Antibody variants against a Sphingomonadales RES domain protein

The target was a RES domain protein from Sphingomonadales, or possibly one domain of it. Its site combined several strands with a long acidic loop and neighbouring shorter loops.

Target sequence: MTWTTIRLELASSPAFPKGSVARSYVLRLPLGEDGVIDEPAYRAHPELATVRRFWPNEPDRHGSLLRTAEGWALAYAPGKEDDERLFRLDAQAIRAGNMITLIEPDGAALHFLVKALAAA

The starting binder was an antibody Fv with these heavy and light variable domains: VH: EVQLVQSGAEVKKPGESLKISCKGSGYTFTVYSIGWVRQMPGKGLEWMGIIYTFVSYTRYSPSFQGQVTISADKSITTAYLQWSSLKASDTAMYYCARRPFTEKTYAYDLWGQGTLVTVSS VL: DIVMTQTPLSSPVTLGQPASISCRSSQSLLGSGGKNYLSWLQQRPGQPPRLLIYEASNRASGVPDRFSGSGAGTDFTLKISRVEAEDVGVYYCMQGLKRPRTFGGGTKVEIK

Predicted complex (target, then binder):
């Protein structure tokens, strides 16, 4: 198990046929050798499981990974308030070249490529 | 019509369990969170907690953490508030209210009619 | 926790006359985008709360224009320009900036 920094970039879609390097996330997660989130390590230090979001013409946002009854979710809030936006994280193994899906509350899916992994 | 309909009034004894419900209809349940608010007899309003219905994730007021359980069932668009062991001090009116997930507004824009819970020997 | 202090506790008014309710917070309610996360709720006798004002000054859908909200930071005011019989009830402010969400103690508006 290694706490890992993961860079995600928006994959190709109808709105972005070649994807988008500028639309990205940086996650910090405890990953096992199989690239799966290590739940015992997460439960020991959930405050270390973080997300940063980068979107053109929007402020950078920061947040957390949450363990929910339905799996993993990303949560971040604008500014000083703690009113969170939550996205379901639909991921199997997190390895370079793999796909990560974020699912919005209305069911819309955004797909991201894992571009880089580094020990945190 | 857009509404939150709560389960009916309850009369209980101390030590009994209870689960009350709040059914949302006329809107997409998962794009709103559901909050629970207590109003003790003759008193003001107290925020108990919120459930983010899309992922079934709950945040509690520190005053209610460990005292109640908030849950939801998306398949029937219903949120719940439950006690494992009621106390006489749980006698109150309980409201559910919805709030958008969106970053644009922070307000409880629709409230249920309330569920009166009476706990007495 | 953010403490919300309402004054007055009771506001008896003559029909057709104005009413003014004050709400103070222990911390600024100014959040992202320059918005103040302060709501006003009305609770008529025997009824659930109803949203009147959000973001300090925006009227909710279906709320008459005799209700207005103002203020910023830590000081907020709800005004009823001409009180009507249907306005009898208890009014609460609520902050939405930080968990736990907190309410003012309420102001009872009644006809004298």
């Amino acid at each position: 198990m290694t706490w890992t920094t993961i860079r995600l970039e928006l994959a190709s879609s109808p709105a972005f046929p070649k994807g988008s390097v500028a639309r990205s996330y940086v996650l910090r997660l405890p990953l096992g050798e199989d690239g799966v989130i290590d739940e015992p390590a997460y439960r020991a230090h959930p405050e270390l499981a973080t997300v940063r979001r980068f979107w053109p013409n929007e402020p950078d946002r920061h947040g957390s990974l949450l363990r929910t009854a339905e799996g993993w979710a990303l949560a971040y809030a604008p500014g000083k308030e703690d009113d969170e936006r939550l996205f379901r994280l639909d991921a199997q193994a997190i390895r370079a070249g793999n796909m990560i899906t974020l699912i919005e509350p209305d069911g819309a899916a955004l797909h991201f490529l894992v571009k880089a992994l580094a020990a945190a | 019509e857009v509404q939150l309909v709560q389960s009916g009034a309850e009369v209980k004894k101390p030590g009994e369990s209870l689960k009350i419900s709040c059914k949302g209809s006329g809107y997409t349940f998962t794009v709103y969170s559901i909050g629970w608010v207590r109003q003790m007899p003759g008193k003001g309003l107290e925020w108990m907690g919120i459930i983010y219905t899309f992922v079934s994730y709950t945040r509690y007021s520190p005053s209610f953490q460990g005292q109640v359980t908030i849950s939801a069932d998306k398949s029937i668009t219903t949120a719940y508030l439950q006690w494992s062991s009621l106390k006489a001090s749980d006698t109150a009116m309980y409201y559910c209210a919805r709030r958008p997930f969106t970053e644009k507004t922070y307000a409880y824009d629709l409230w249920g009619q309330g569920t009166l819970v009476t706990v007495s020997s | 926790d953010i403490v919300m202090t309402q004054t007055p506790l009771s506001s008896p008014v003559t029909l057709g006359q104005p009413a003014s309710i004050s709400c103070r917070s222990s911390q600024s309610l100014l959040g992202s985008g320059g918005k103040n996360y302060l709501s006003w709720l009305q609770q008529r006798p025997g009824q659930p709360p109803r949203l009147l004002i959000y973001e300090a000054s925006n009227r909710a859908s279906g709320v008459p224009d005799r209700f207005s909200g103002s203020g910023a930071g830590t000081d907020f005011t709800l005004k009823i320009s001409r009180v009507e019989a249907e306005d009898v009830g208890v009014y609460y402010c609520m902050q939405g900036l930080k968990r736990p969400r907190t309410f003012g103690g309420g102001t009872k508006v009644e006809i004298k």

All structures and binding effects described here were computed, and none was measured. Numbering runs sequentially along each chain.

In the starting model, the light chain and heavy CDR3 met the target's acidic stretch, E81 to E84. Heavy CDR2 lay across target L66, T68 and L86 and reached toward P105. This design was the first lead, and each mutant was made from the current lead and compared with it.

The first mutant combined heavy Y106N with light R99F, and our calculations indicated that it disfavored complex formation. Heavy Y106 had rested against target D83, while light R99 formed salt bridges with target D82 and E84. The mutant could not be placed reliably. Losing a positive charge beside those carboxylates was a plausible cost, but the two changes were not separated.

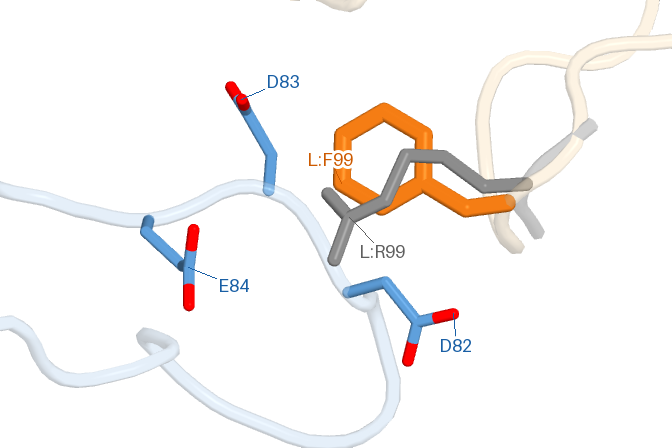
Light R99F beside target D82, D83 and E84, with the old side chain gray, the new one orange and target residues blue. Here and below, any dashes link polar atoms that lie close in one sampled model; a bond that most other predictions lack is treated as absent in the text.

With heavy F54W, the binder was predicted to grip the target more tightly than the current lead. The phenylalanine had touched target F87, R88 and I103 through P105. Tryptophan lay against L86 and P105 and hydrogen-bonded to the L86 backbone. Nearby, heavy F101 gained contact with target F87, and heavy T30 lost its bond to the P105 backbone. Tryptophan offers a ring NH that phenylalanine lacks, which may explain the gain. The change was carried forward.

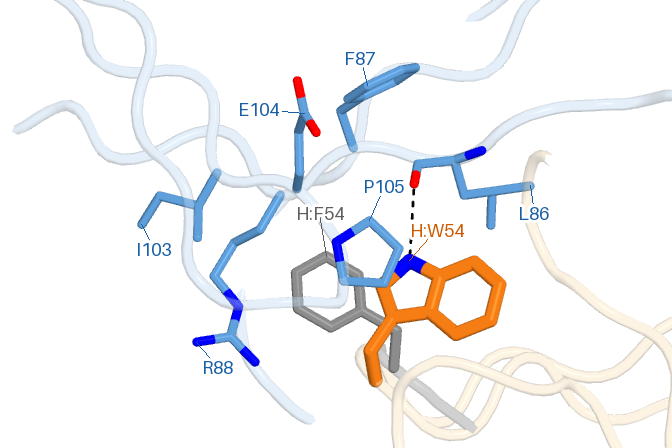
Heavy F54W among target L86 to R88 and I103 to P105.

Relative to the current lead, heavy F101H made a far poorer predicted binder. This CDR3 phenylalanine had sat against target R85, L86, F87 and P105. The smaller, more polar histidine may have fitted that patch badly, although no dependable model of its contacts emerged.

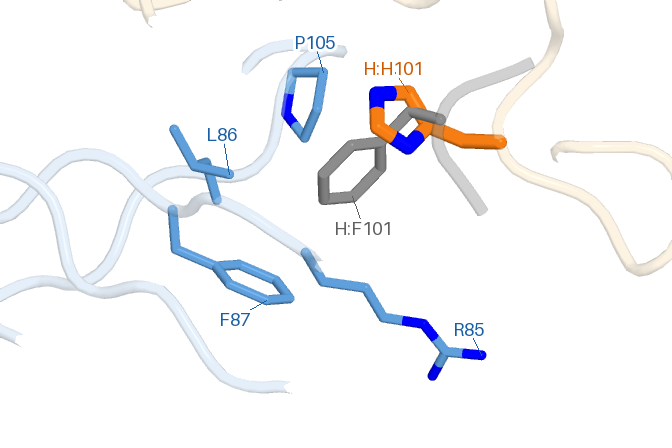
Heavy F101H laid onto the lead's pose, near target R85, L86, F87 and P105.

The mutant pairing heavy Y52W with light G31K was classed as strongly reducing predicted affinity. Heavy Y52 had hydrogen-bonded to target E84 and leaned on L86, whereas light G31 had no lasting contact. Tryptophan removed the hydroxyl and added bulk, and lysine could have restricted the light CDR1 backbone. With the binding geometry uncertain, either might have been responsible.

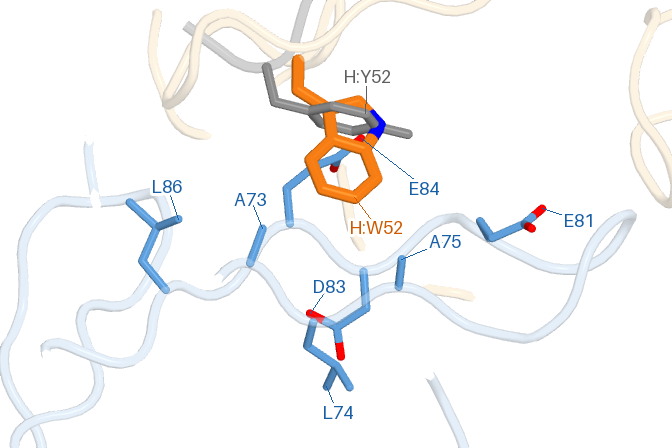
Heavy Y52W with nearby target residues, including A73, E84 and L86.

Calculations on heavy Y57N with heavy R59K indicated that the pair strongly disfavored the complex. Y57 had covered target L66, T68 and L86, and R59 had formed a salt bridge with target E84. Asparagine offers much less nonpolar surface, and lysine keeps the charge but alters its reach. Both explanations remained tentative because the mutant had no trustworthy placement.

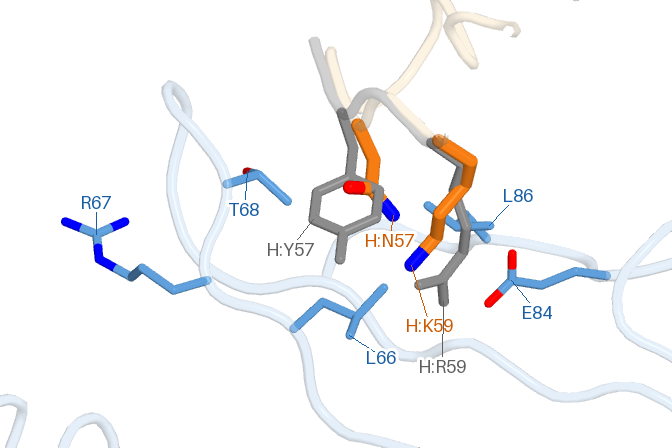
Heavy Y57N and R59K laid onto the lead's pose, near target L66, T68, E84 and L86.

Once heavy W54F and heavy F101K were made, the binder was expected to hold the target more loosely. F54 gave up the bond to the target L86 backbone and returned to R88 and I103 through P105, and heavy T30 regained its bond to P105. K101 only grazed target R85 and P105. The reversal at heavy 54 could have accounted for the decline, leaving the lysine's share unclear.

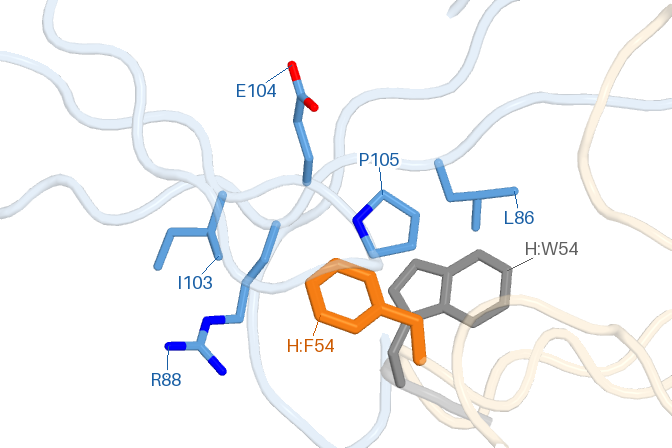
Heavy W54F among target L86, R88 and I103 to P105.

Heavy E103G together with light G96H gave a better predicted binder than the current lead. Heavy 103 had no persistent target contact before or after. Light G96 had just brushed target D82, H96 made no stable contact, and heavy F101 lost touch with target F87. These contacts did not explain the gain, though removing a negative charge near an acidic site might have helped. Both changes were carried forward.

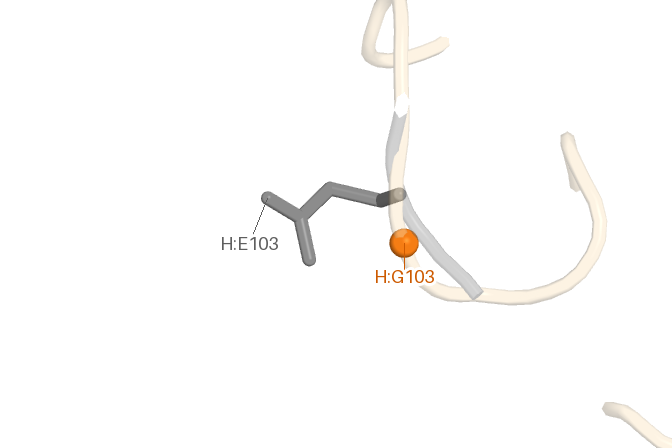
Heavy E103G, with no target residue close enough to be drawn.

Heavy F101K alone was classed as lowering predicted affinity. Like the phenylalanine, the lysine lay against target P105, and it added a hydrogen bond to that residue's backbone. Heavy V31, however, lost contact with target D106. In this background the new bond apparently did not repay the costs of the change, and the current lead stayed.

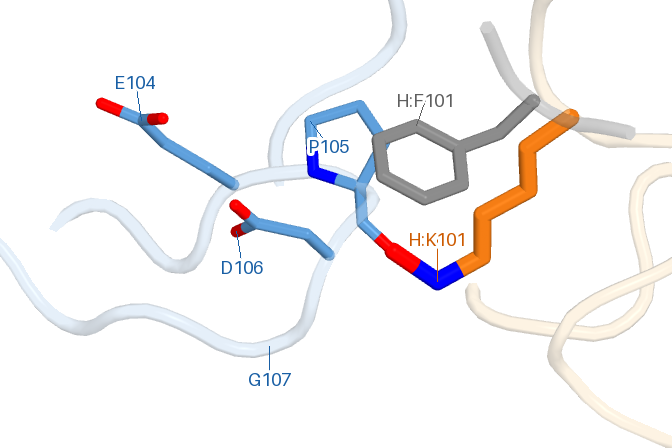
Heavy F101K beside target E104, P105, D106 and G107.

Light R101S strongly disfavored complex formation in our calculations. This CDR3 arginine had formed salt bridges with target D82 and D83. No reliable pose was found for the mutant, but serine has neither the charge nor the length to replace those interactions, suggesting that the arginine anchored the acidic loop.

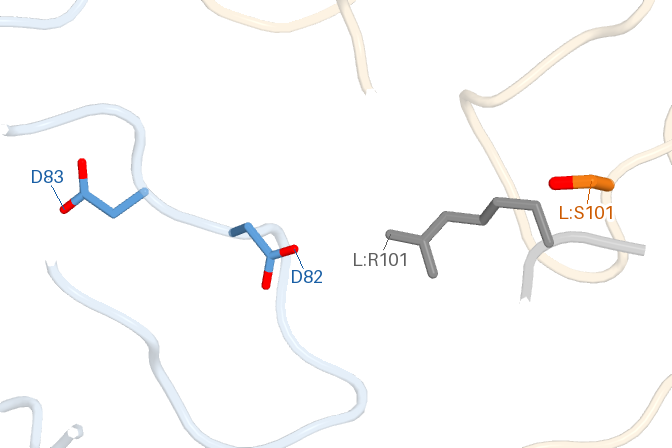
Light R101S beside target D82 and D83.

With heavy Y57W, the modelled grip was far looser than the current lead's. Tyrosine had fitted over target L66, T68 and L86, and the tryptophan's position could not be established. Taken with the earlier mutant containing asparagine here, this suggested that the strand surface suited a ring of about tyrosine's size.

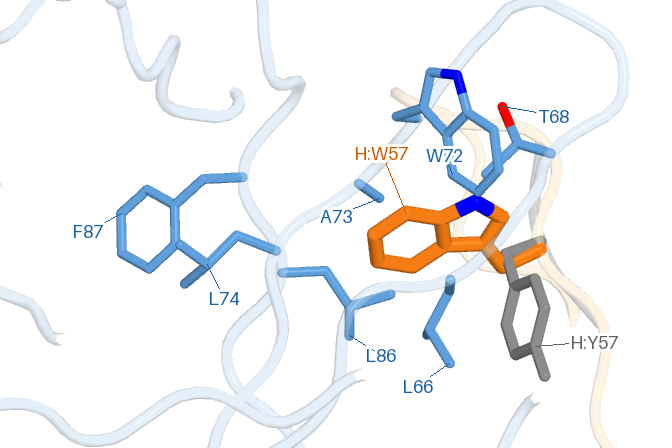
Heavy Y57W laid onto the lead's pose, with target residues including L66, T68 and L86.

Compared with the current lead, heavy V31A plus heavy W54F made a much poorer binder in the predictions. V31, in CDR1, had touched target P105 and D106, and the shorter alanine kept neither contact. F54 again lost the bond to the target L86 backbone and lay toward R88 and I103 through P105. A new contact between heavy T102 and target R85 apparently did not compensate.

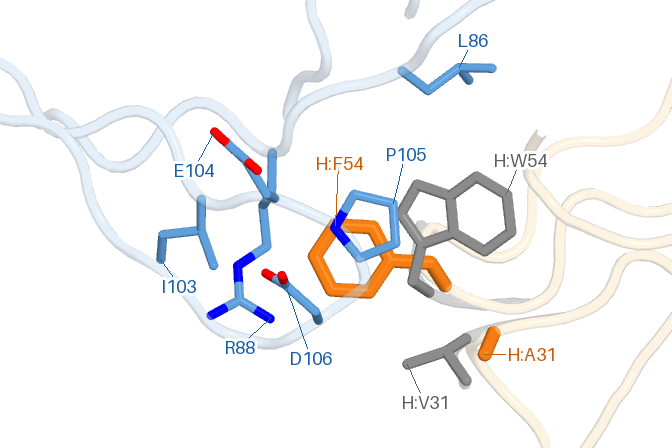
Heavy W54F and V31A near target L86, R88 and I103 to D106.

The mutant combining heavy F101K with light H96G was classed as strongly enhancing predicted affinity. K101 again lay against target P105 and bonded to its backbone, while light 96 had no steady contact as either residue. Elsewhere, heavy Y52 gained a hydrogen bond and packing with target E84, and heavy S56 gained a backbone bond to target A69. Heavy V31 lost target D106, heavy W54 lost P105, and heavy R59 lost its salt bridge to E84.

This mutant differed from the earlier F101K single mutant only at light 96, so the predictions preferred glycine to histidine there when the lysine was present. Glycine may have let the loops settle differently against the target. Whether the lysine itself helped alongside that glycine was not isolated. Both changes entered the current lead.

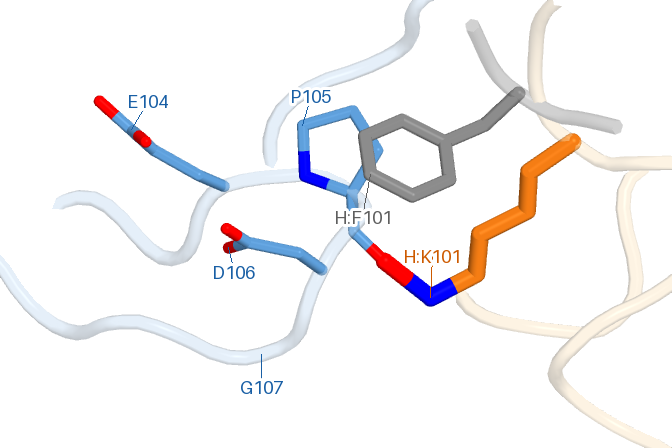
Heavy F101K with target E104 through G107.

Our calculations indicated that heavy R59E with light L97K strongly disfavored binding. By now heavy R59 only skimmed target L66, A75 and L86, while light L97 lay against target K80 and E81 and shared a backbone bond with D82. The mutant's pose was unresolved. The glutamate might have been repelled by the acidic loop, or the lysine by target K80.

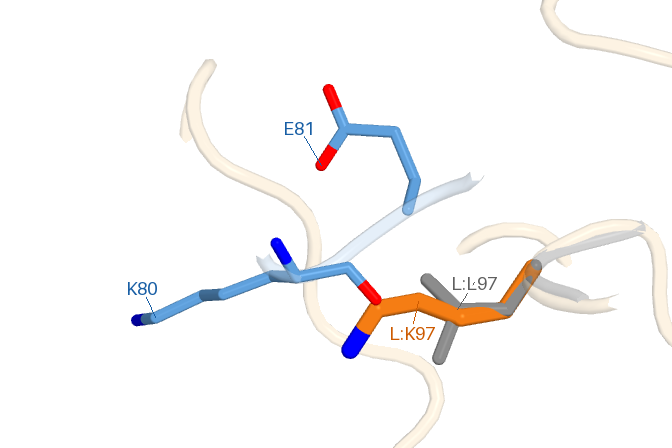
Light L97K laid onto the lead's pose, beside target K80 and E81.

When light L97K was paired with light R101Y, the binder was expected to grip far more loosely. The changes replaced the leucine against target K80 and E81 and the arginine that now bridged D82 and E84. No credible pose showed the new contacts. The result agreed with light R101S on the value of that charge, but L97K was never tested alone.

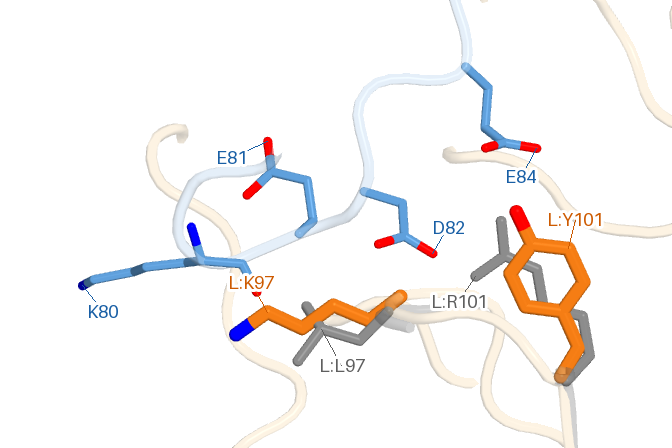
Light L97K and R101Y laid onto the lead's pose, near target K80, E81, D82 and E84.

Relative to the current lead, heavy W54A with light R99H produced a far poorer predicted binder. Alanine removed the ring that had bonded to the target L86 backbone. Histidine, shorter than arginine and mostly neutral, was unlikely to preserve the salt bridges to target D82 and E84. Either loss could have mattered, and the complex could not be modelled with confidence.

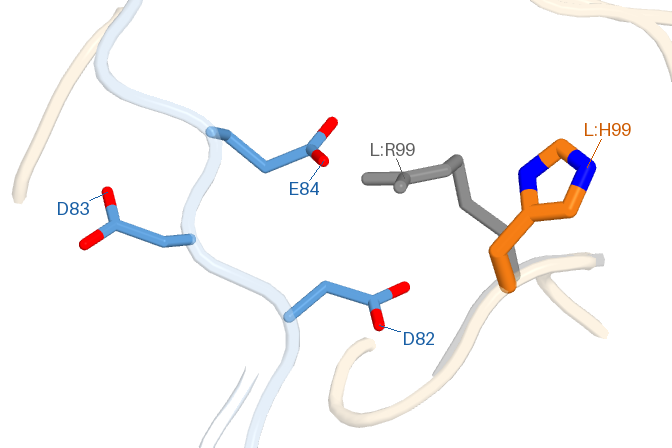
Light R99H laid onto the lead's pose, beside target D82, D83 and E84.

Heavy V55Q with heavy R99K was classed as sharply reducing computed affinity. V55 had nestled against target A73, L86 and R88, with its backbone bonded to T68, and heavy R99 had lain along target E84 in a salt bridge. Glutamine may have been too long and polar for the valine's niche, and lysine may have matched E84 less well. No firm pose distinguished these possibilities.

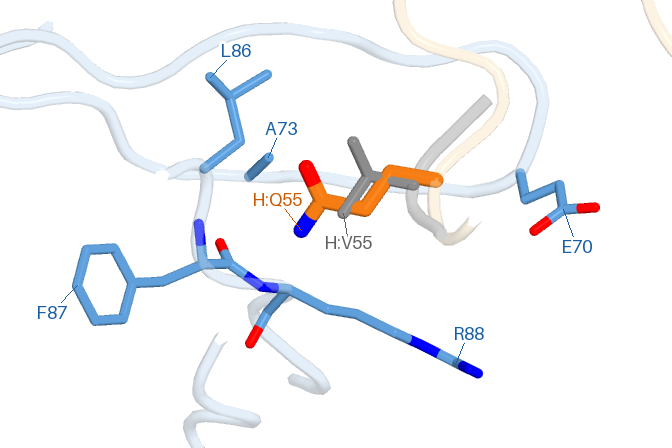
Heavy V55Q laid onto the lead's pose, among target E70, A73 and L86 to R88.

Light Y37M was calculated to disfavor the complex strongly. This CDR1 tyrosine had rested on target E81, whereas methionine made no sustained contact. Heavy Y52 also lost its bond and packing with target E84, and heavy R99 lost its packing there. Salt bridges returned between heavy R59 and target E84 and between heavy R99 and target D83. The tyrosine may therefore have helped position the acidic loop for both chains.

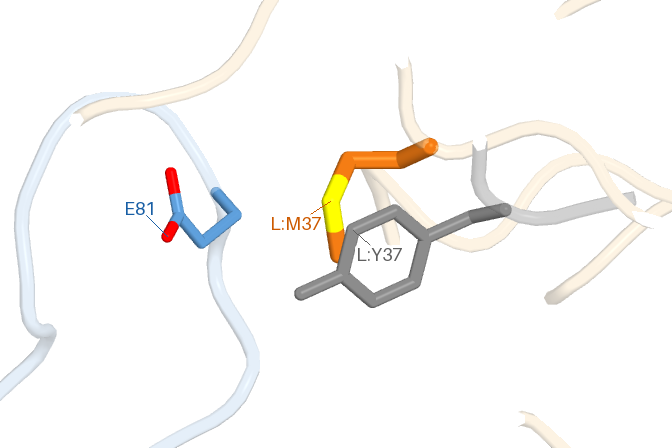
Light Y37M beside target E81.

The best design overall was the lead obtained with heavy F101K and light H96G. It differed from the start by heavy F54W, F101K and E103G, with the light chain back at its starting sequence. It was predicted to bind far better than the start, and its interface was modelled with confidence.

Final sequences: VH: EVQLVQSGAEVKKPGESLKISCKGSGYTFTVYSIGWVRQMPGKGLEWMGIIYTWVSYTRYSPSFQGQVTISADKSITTAYLQWSSLKASDTAMYYCARRPKTGKTYAYDLWGQGTLVTVSS VL: DIVMTQTPLSSPVTLGQPASISCRSSQSLLGSGGKNYLSWLQQRPGQPPRLLIYEASNRASGVPDRFSGSGAGTDFTLKISRVEAEDVGVYYCMQGLKRPRTFGGGTKVEIK

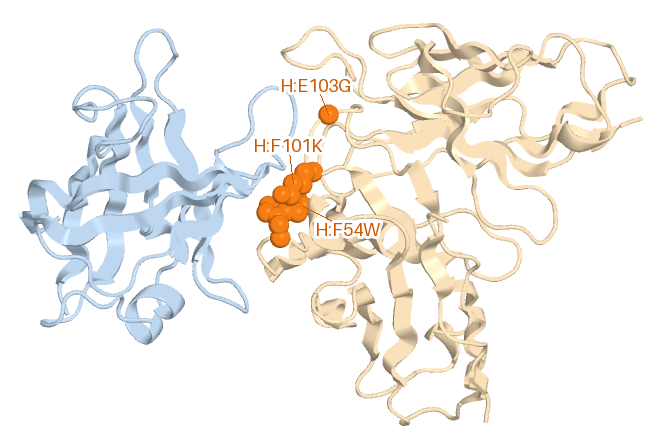
The whole final complex, with the target pale blue, the binder pale orange and side chains that differ from the start as orange spheres.

Overall, the predictions favored a binder that met target D82 and E84 with arginines, at light 99, light 101 and heavy 99, with the most direct evidence at light 101. Around those charges, tyrosines at light 37, heavy 52 and heavy 106 lay against target E81 and E84, while light S32 bonded to E81 and light L97 covered K80 and E81. On the strands, the preferred arrangement was a tryptophan at heavy 54 bonding to the target L86 backbone, a compact valine at heavy 55 and a tyrosine at heavy 57. Heavy S56 and K74 supplied polar partners for target E70. Lysine at heavy 101, against target P105, was favored only in the combination with heavy W54 and glycines at heavy 103 and light 96.

The predictions argued against serine at light 101, methionine at light 37, tryptophan at heavy 57, histidine at heavy 101 and phenylalanine at heavy 54, and against pairing heavy K101 with light H96. The other unfavorable changes were tested only in pairs, so the case against each one was less certain.